Interviewer: The target is the addiction module toxin RelE from the Microgenomates group: MYEIILSPLAVKRYKRIGTKEQPKADRKIESLSNNPFIGKALSGEYKGRFSLRAWPLRIIYTIDREAQTVTIITINYRGSVYKN

The starting nanobody, numbered sequentially along its chain, is: QVQLQESGGGLVQAGSSLRLACAATGSIRRILLMGWYRQAPGKQRGMVAIIRSDGSTNYADSVKGRFTISRDNAKNTVYLQMNSLKPEDTATYYCHALAGSPDFRGRFYGLYWGQGTQVTVSS

Predicted complex (target, then binder):
């Protein structure tokens, strides 16, 4: 089991998740505790990070296998990206 | 590390009440929120109630008016008072917390789950 840790940015974003979306986000984050490799590995300038879809949210995280920790870097609403 | 321990589950008749408790123990710096989720067989785990550090609360629509979440700050314990229980409330109830630890940098927080307690409501 991996310990789930939220960065300061992820804490701020987590607290603003709507009540309808929060259970899905929590389920998806909990799934990372069991298997952190279910997300998509990112490449290029984001190498070392992973992305997990929890529509309408996207969860960005890193894995530390030695420490058995998953660090949630941020949680974003996918729709907001298209507005810019 | 933070550990969450649930208690108070059981088998009851419809219309009865139960009170769940969840104690957070271990190396705790601060708790930003605690709450309860539940999962019935064949269903996804869903939010029941949460209480934040500022005292604000959120409830699932299906439990509003019947369930009340409360907190004892001195004991780092959250309670779920469940009144007018229905068979549809049958589930494993999980405690959930967002909490800081001395093992983390000051603004990093851990997301924790308890092992669950069974609530069974018979008709």
């Amino acid at each position: 089991m991996y310990e789930i840790i939220l960065s300061p940015l992820a804490v701020k974003r987590y607290k603003r998740i709507g009540t309808k979306e929060q259970p899905k986000a929590d389920r998806k984050i909990e799934s990372l505790s069991n298997n952190p490799f279910i997300g998509k590995a990112l490449s290029g300038e984001y190498k070392g990070r992973f992305s997990l879809r929890a529509w309408p949210l996207r969860i960005i995280y890193t894995i530390d296998r030695e420490a058995q920790t998953v660090t949630i870097i941020t949680i974003n609403y996918r729709g907001s990206v298209y507005k810019n | 590390q933070v550990q969450l321990q649930e208690s108070g589950g059981g088998l009851v008749q419809a219309g009865s009440s139960l009170r769940l408790a969840c104690a957070a123990t271990g190396s705790i710096r601060r708790i930003l929120l605690m709450g309860w989720y539940r999962q019935a067989p064949g269903k996804q785990r869903g939010m029941v109630a949460i209480i934040r550090s500022d005292g604000s609360t959120n409830y699932a629509d299906s439990v509003k008016g019947r369930f009340t979440i409360s907190r004892d700050n001195a004991k780092n314990t959250v309670y779920l008072q469940m009144n007018s229980l229905k068979p549809e409330d049958t589930a494993t109830y999980y405690c959930h917390a967002l909490a800081g630890s001395p093992d983390f940098r000051g603004r990093f927080y851990g997301l924790y789950w308890g092992q669950g307690t069974q609530v069974t409501v018979s008709s």

Designer: The structures and binding effects described here may be plausible, but all are computed, not measured.

Interviewer: The first trial puts leucine in place of both Phe104 and Gly110 in the binder's CDR3. What happens?

Designer: Computed binding goes far down, so the starting design remains the reference, our best so far. Phe104 originally rests against target Glu3 and Ile5, while Gly110 grazes target Ile4 and Ile5. The variant has no reliable placement, so contacts cannot explain the loss.

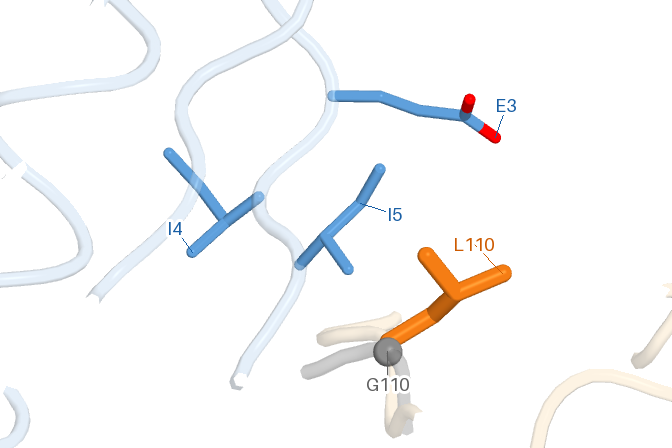
Leucine in place of binder Gly110 near target Glu3, Ile4 and Ile5, with the old residue gray, the new orange and the target blue. The close-ups each come from a single predicted structure, whose polar contacts are dashed; the discussion ignores those that don't recur across predictions.

Interviewer: What about valine in place of Phe104, again with leucine in place of Gly110?

Designer: That is a far poorer predicted binder. Leu110 reaches target Glu3, but Val104 loses the ring's contacts. The binder shifts, giving up framework hydrogen bonds to target Asp26 and Arg27. Either substitution could be responsible.

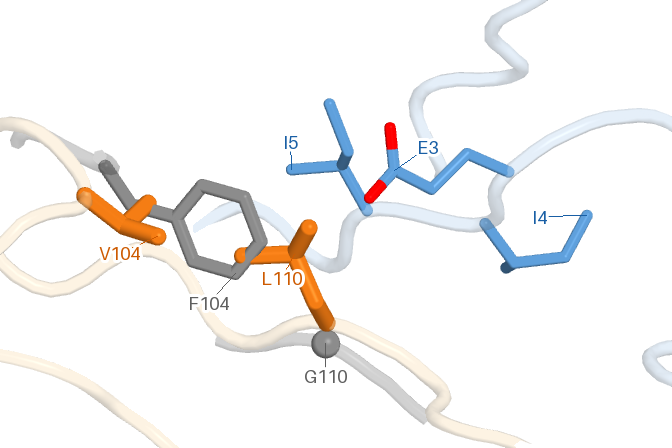
Leucine and valine in place of binder Gly110 and Phe104, near target Glu3, Ile4 and Ile5.

Interviewer: And glycine in place of Arg107 with tryptophan in place of Phe108, also in CDR3?

Designer: It comes out ahead in the prediction and becomes the reference. Trp108 keeps phenylalanine's contacts with target Ile5, Ser7, Pro8 and Thr71 and adds Leu6. Gly107 only skims the target where arginine leaned on Pro8. The broader ring may cover this patch better, though the two effects cannot be separated.

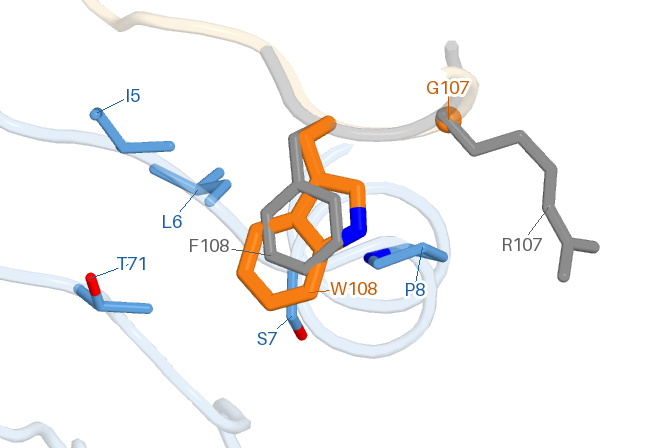
Tryptophan and glycine in place of binder Phe108 and Arg107, near target Ile5 through Pro8 and Thr71.

Interviewer: Suppose CDR3 takes aspartate in place of Leu98 and phenylalanine in place of Trp108?

Designer: It is predicted to bind far worse, with no dependable pose. Leu98 lies against target Tyr14 in the reference, so burying a charge there may be costly, but the ring at 108 shrinks too.

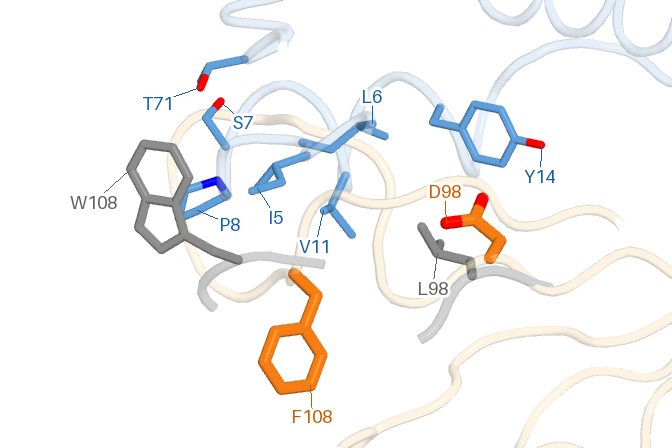
Phenylalanine and aspartate in place of binder Trp108 and Leu98, overlaid on the reference pose near target Pro8 and Tyr14.

Interviewer: How about tyrosine in place of His96 and asparagine in place of Gly107, both in CDR3?

Designer: Computed binding is about level, and the reference stays. Histidine's hydrogen bond to target Tyr14 gives way to a glancing contact, and Trp108 loses target Ile5. Meanwhile Asn107 meets target Pro8 and framework Trp113 gains target Ile29, perhaps compensating.

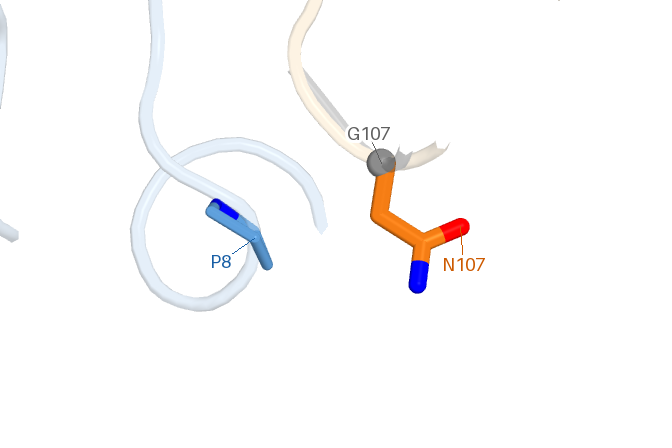
Asparagine in place of binder Gly107, near target Pro8.

Interviewer: And glutamate in place of Leu98, with alanine in place of Gly107?

Designer: That falls far behind in the prediction. No trustworthy pose emerges, but this is another acid replacing the leucine beside target Tyr14, which suggests negative charge is unwelcome there. Alanine may contribute too.

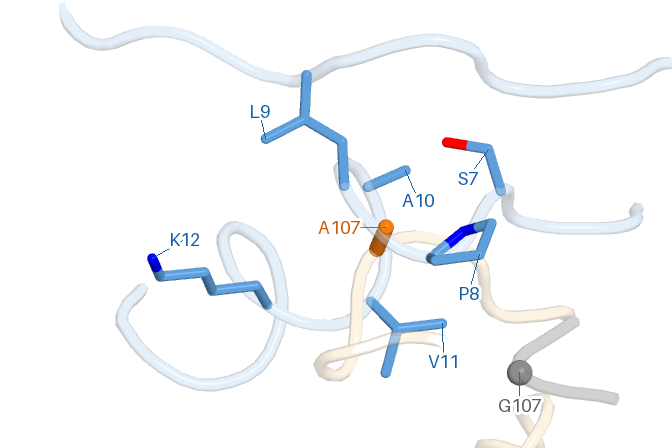
Alanine in place of binder Gly107, overlaid on the reference pose near target Ser7 through Lys12.

Interviewer: What comes of threonine in place of Trp108 and methionine in place of Leu111 in CDR3?

Designer: They roughly tie by the score, leaving the reference unchanged. Threonine surrenders most of the ring's packing. Met111 keeps the backbone hydrogen bond to target Ile4 and contact with Ile29, while trading Tyr14 for packing against Ile4, Leu6 and Asp26. That, with new contacts elsewhere, may offset the loss.

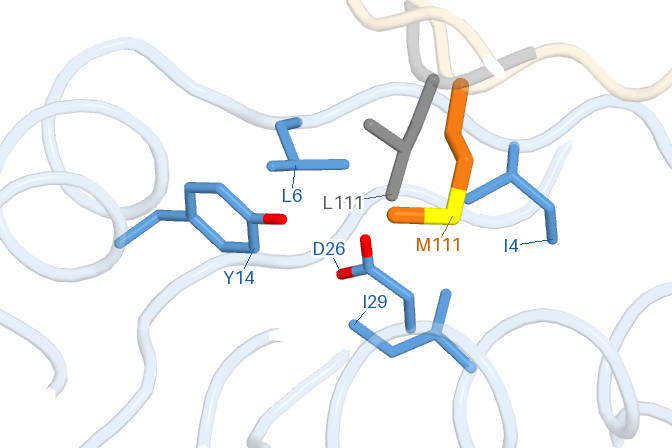
Methionine in place of binder Leu111, near target Ile4, Leu6, Tyr14, Asp26 and Ile29.

Interviewer: Next, glycine in place of Phe104 and leucine in place of Tyr109, in the same loop?

Designer: Computed binding goes down sharply. Leu109 preserves tyrosine's backbone hydrogen bond to target Leu6 and its contact with Val11. Glycine, however, abandons target Glu3 and Ile5, and binder Tyr112 also lets go of Glu3. The missing ring at 104 is a plausible cause.

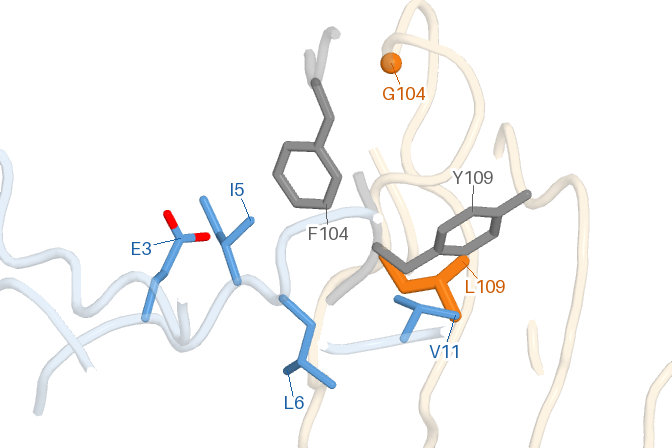
Leucine and glycine in place of binder Tyr109 and Phe104, near target Glu3, Ile5, Leu6 and Val11.

Interviewer: What about tyrosine in place of Leu98 and arginine in place of Tyr109?

Designer: The pair is far inferior by the score. The original residues engage target Tyr14, Leu6 and Val11, but the variant cannot be placed with confidence, so the cause stays open.

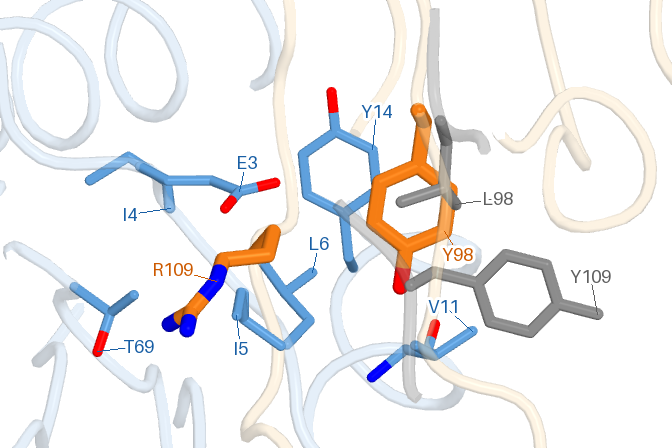
Arginine and tyrosine in place of binder Tyr109 and Leu98, overlaid on the reference pose near target Leu6, Val11 and Tyr14.

Interviewer: And tryptophan in place of Gly110 with asparagine in place of Tyr112, in CDR3?

Designer: It is a poorer predicted binder. Trp110 gains packing against target Ile5, but Asn112 loses tyrosine's hydrogen bond and packing with target Glu3. Asparagine may simply be too short to reach.

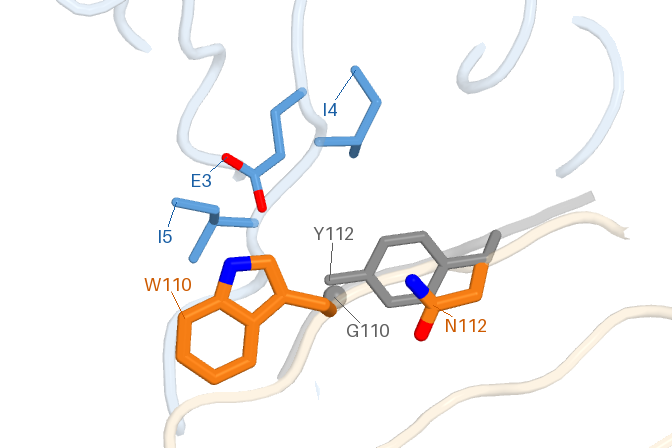
Tryptophan and asparagine in place of binder Gly110 and Tyr112, near target Glu3, Ile4 and Ile5.

Interviewer: How does leucine in place of Phe104 fare with arginine in place of Tyr109?

Designer: It comes out far behind in the prediction. Arg109 retains the contacts with target Leu6 and Val11. Leu104 holds target Ile5 but not Glu3, which binder Tyr112 also loses. Hydrophobicity alone may not replace the flat ring, although arginine could share the blame.

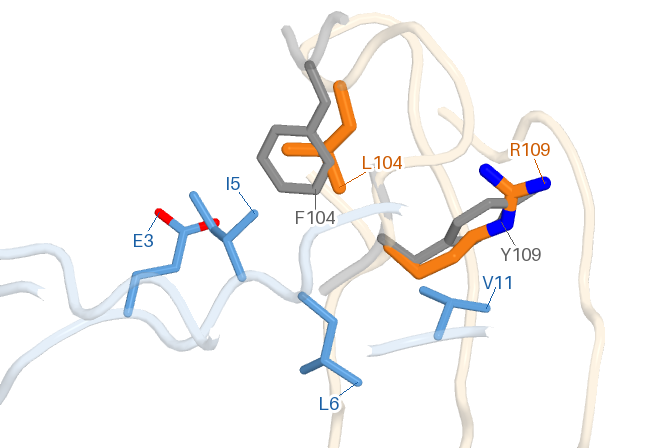
Arginine and leucine in place of binder Tyr109 and Phe104, near target Glu3, Ile5, Leu6 and Val11.

Interviewer: What of valine in place of Leu32 in CDR1, plus lysine in place of Trp108?

Designer: That is predicted to bind much worse. Val32 settles against target Val11 and Lys15, where leucine only brushed Val11. But Lys108 keeps just Ile5 of tryptophan's target patch, and Tyr112 loses target Glu3. A flexible, charged chain probably suits that patch poorly.

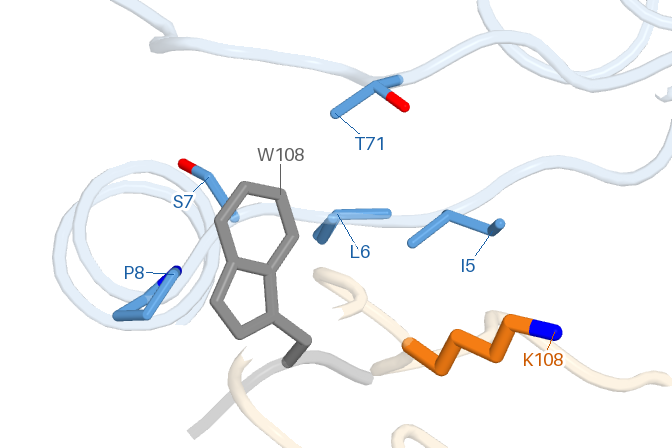
Lysine in place of binder Trp108, near target Ile5 through Pro8 and Thr71.

Interviewer: And valine in place of Gly107, with phenylalanine in place of Tyr112?

Designer: Computed binding drops a long way. Val107 gains contact with target Pro8, while Phe112, lacking the hydroxyl, disengages from target Glu3. That hydrogen bond also vanishes in the methionine trial without net cost, so the contacts do not fully explain this.

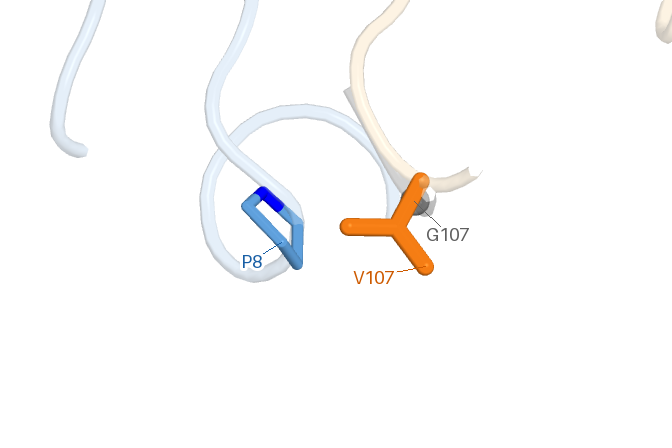
Valine in place of binder Gly107, near target Pro8.

Interviewer: What happens with tyrosine in place of Arg30 in CDR1 and lysine in place of Gly110?

Designer: This is a better predicted binder, and both substitutions join the reference. Where glycine offered little, Lys110 lies along target Glu3 and Ile5 and forms a salt bridge with Glu3. Neither residue at binder position 30 makes lasting contact. The pose shifts: binder Leu32 gains target Lys15 and binder Arg52 gains target Gln22, while hydrogen bonds from binder Tyr37 and Tyr112 disappear. The salt bridge is an appealing explanation, but it is not tested alone.

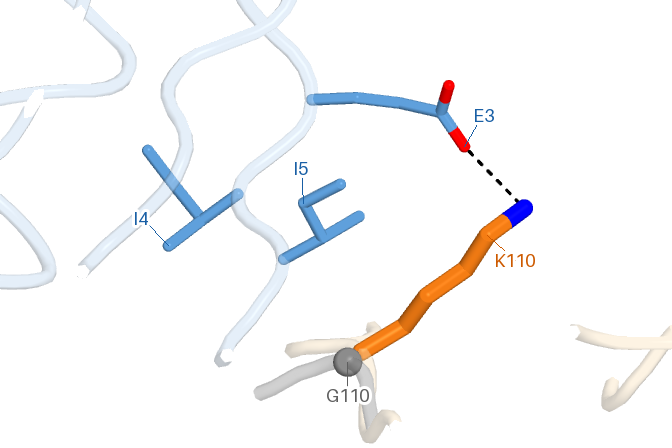
Lysine in place of binder Gly110, near target Glu3, Ile4 and Ile5.

Interviewer: How about tyrosine in place of Ile50 in CDR2 and proline in place of Gly106 in CDR3?

Designer: Computed binding goes up, making this the reference. Isoleucine hardly reaches target Asp26, whereas tyrosine rests against it and donates a hydrogen bond, a natural match for a carboxylate. Gly106 grazed target Pro8; proline makes no persistent contact, but might help by stiffening the loop.

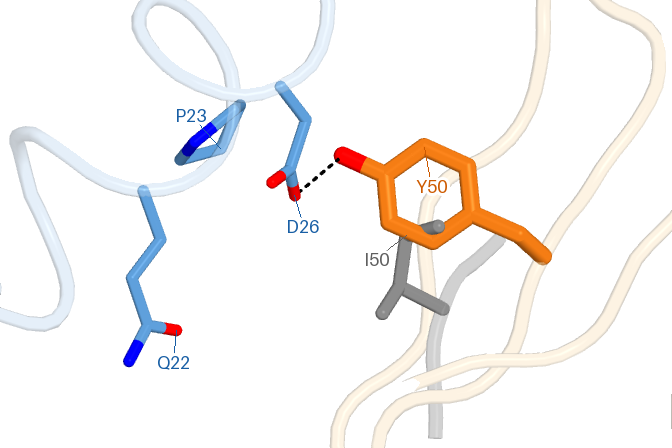
Tyrosine in place of binder Ile50, near target Gln22, Pro23 and Asp26.

Interviewer: And lysine in place of Leu98, with valine in place of Tyr109?

Designer: It is predicted to bind worse. Lys98 keeps target Tyr14 and adds salt bridges to Asp26 and Glu30, but loses leucine's contact with Leu6. Val109 maintains the backbone bond and the contact with target Val11. The new bridges may not repay stripping water from lysine, or tyrosine may matter more than its contacts suggest.

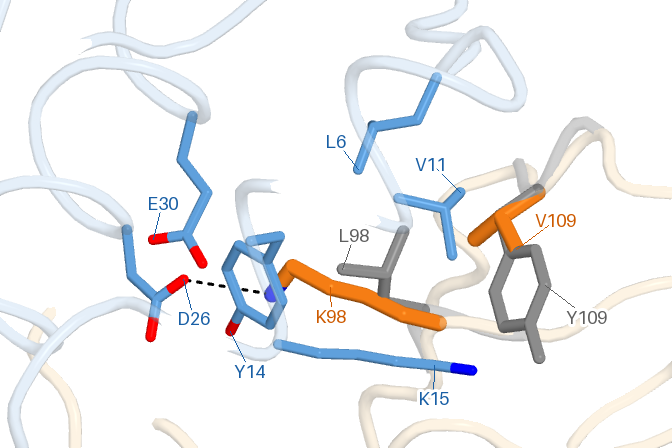
Valine and lysine in place of binder Tyr109 and Leu98, near target Leu6, Val11, Tyr14, Asp26 and Glu30.

Interviewer: Which design is best overall?

Designer: The one carrying Tyr30, Tyr50, Pro106, Gly107, Trp108 and Lys110. It is predicted to bind far better than the start, with a confidently modelled interface: QVQLQESGGGLVQAGSSLRLACAATGSIRYILLMGWYRQAPGKQRGMVAYIRSDGSTNYADSVKGRFTISRDNAKNTVYLQMNSLKPEDTATYYCHALAGSPDFRPGWYKLYWGQGTQVTVSS

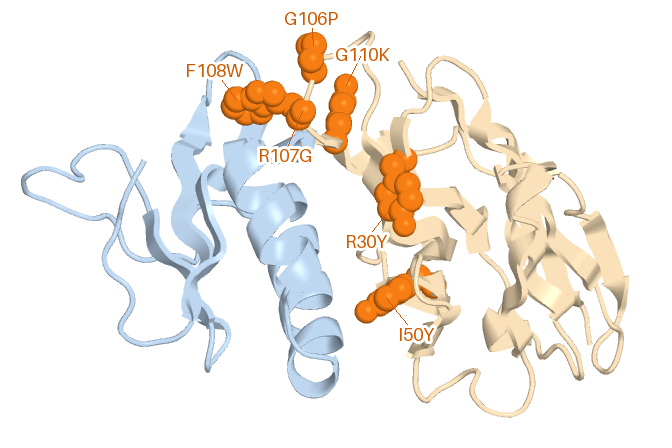
The final complex, with the target pale blue, the binder pale orange and side chains that differ from the start as orange spheres.

Interviewer: So what does this target want from a binder?

Designer: The predictions favor a CDR3 running along the target's N-terminal strand, with binder positions 109 and 111 making backbone hydrogen bonds to target Leu6 and Ile4. Around that pairing, they favor phenylalanine at 104 against target Ile5, tryptophan at 108 over the Pro8 patch, lysine at 110 beside target Glu3, and leucine at 98 against target Leu6 and Tyr14. On the target's helices, they favor hydrogen-bond donors and positive charge: binder Tyr50 and Arg52 meet Asp26, while framework Arg45 pairs with Glu30, against which binder Tyr37 and Trp113 also rest.

They disfavor the variants that replace binder Leu98, Phe104, Tyr109 or Tyr112, or put lysine at 108, even when new contacts appear. Every trial changes two residues, so these preferences remain inferences about any single position.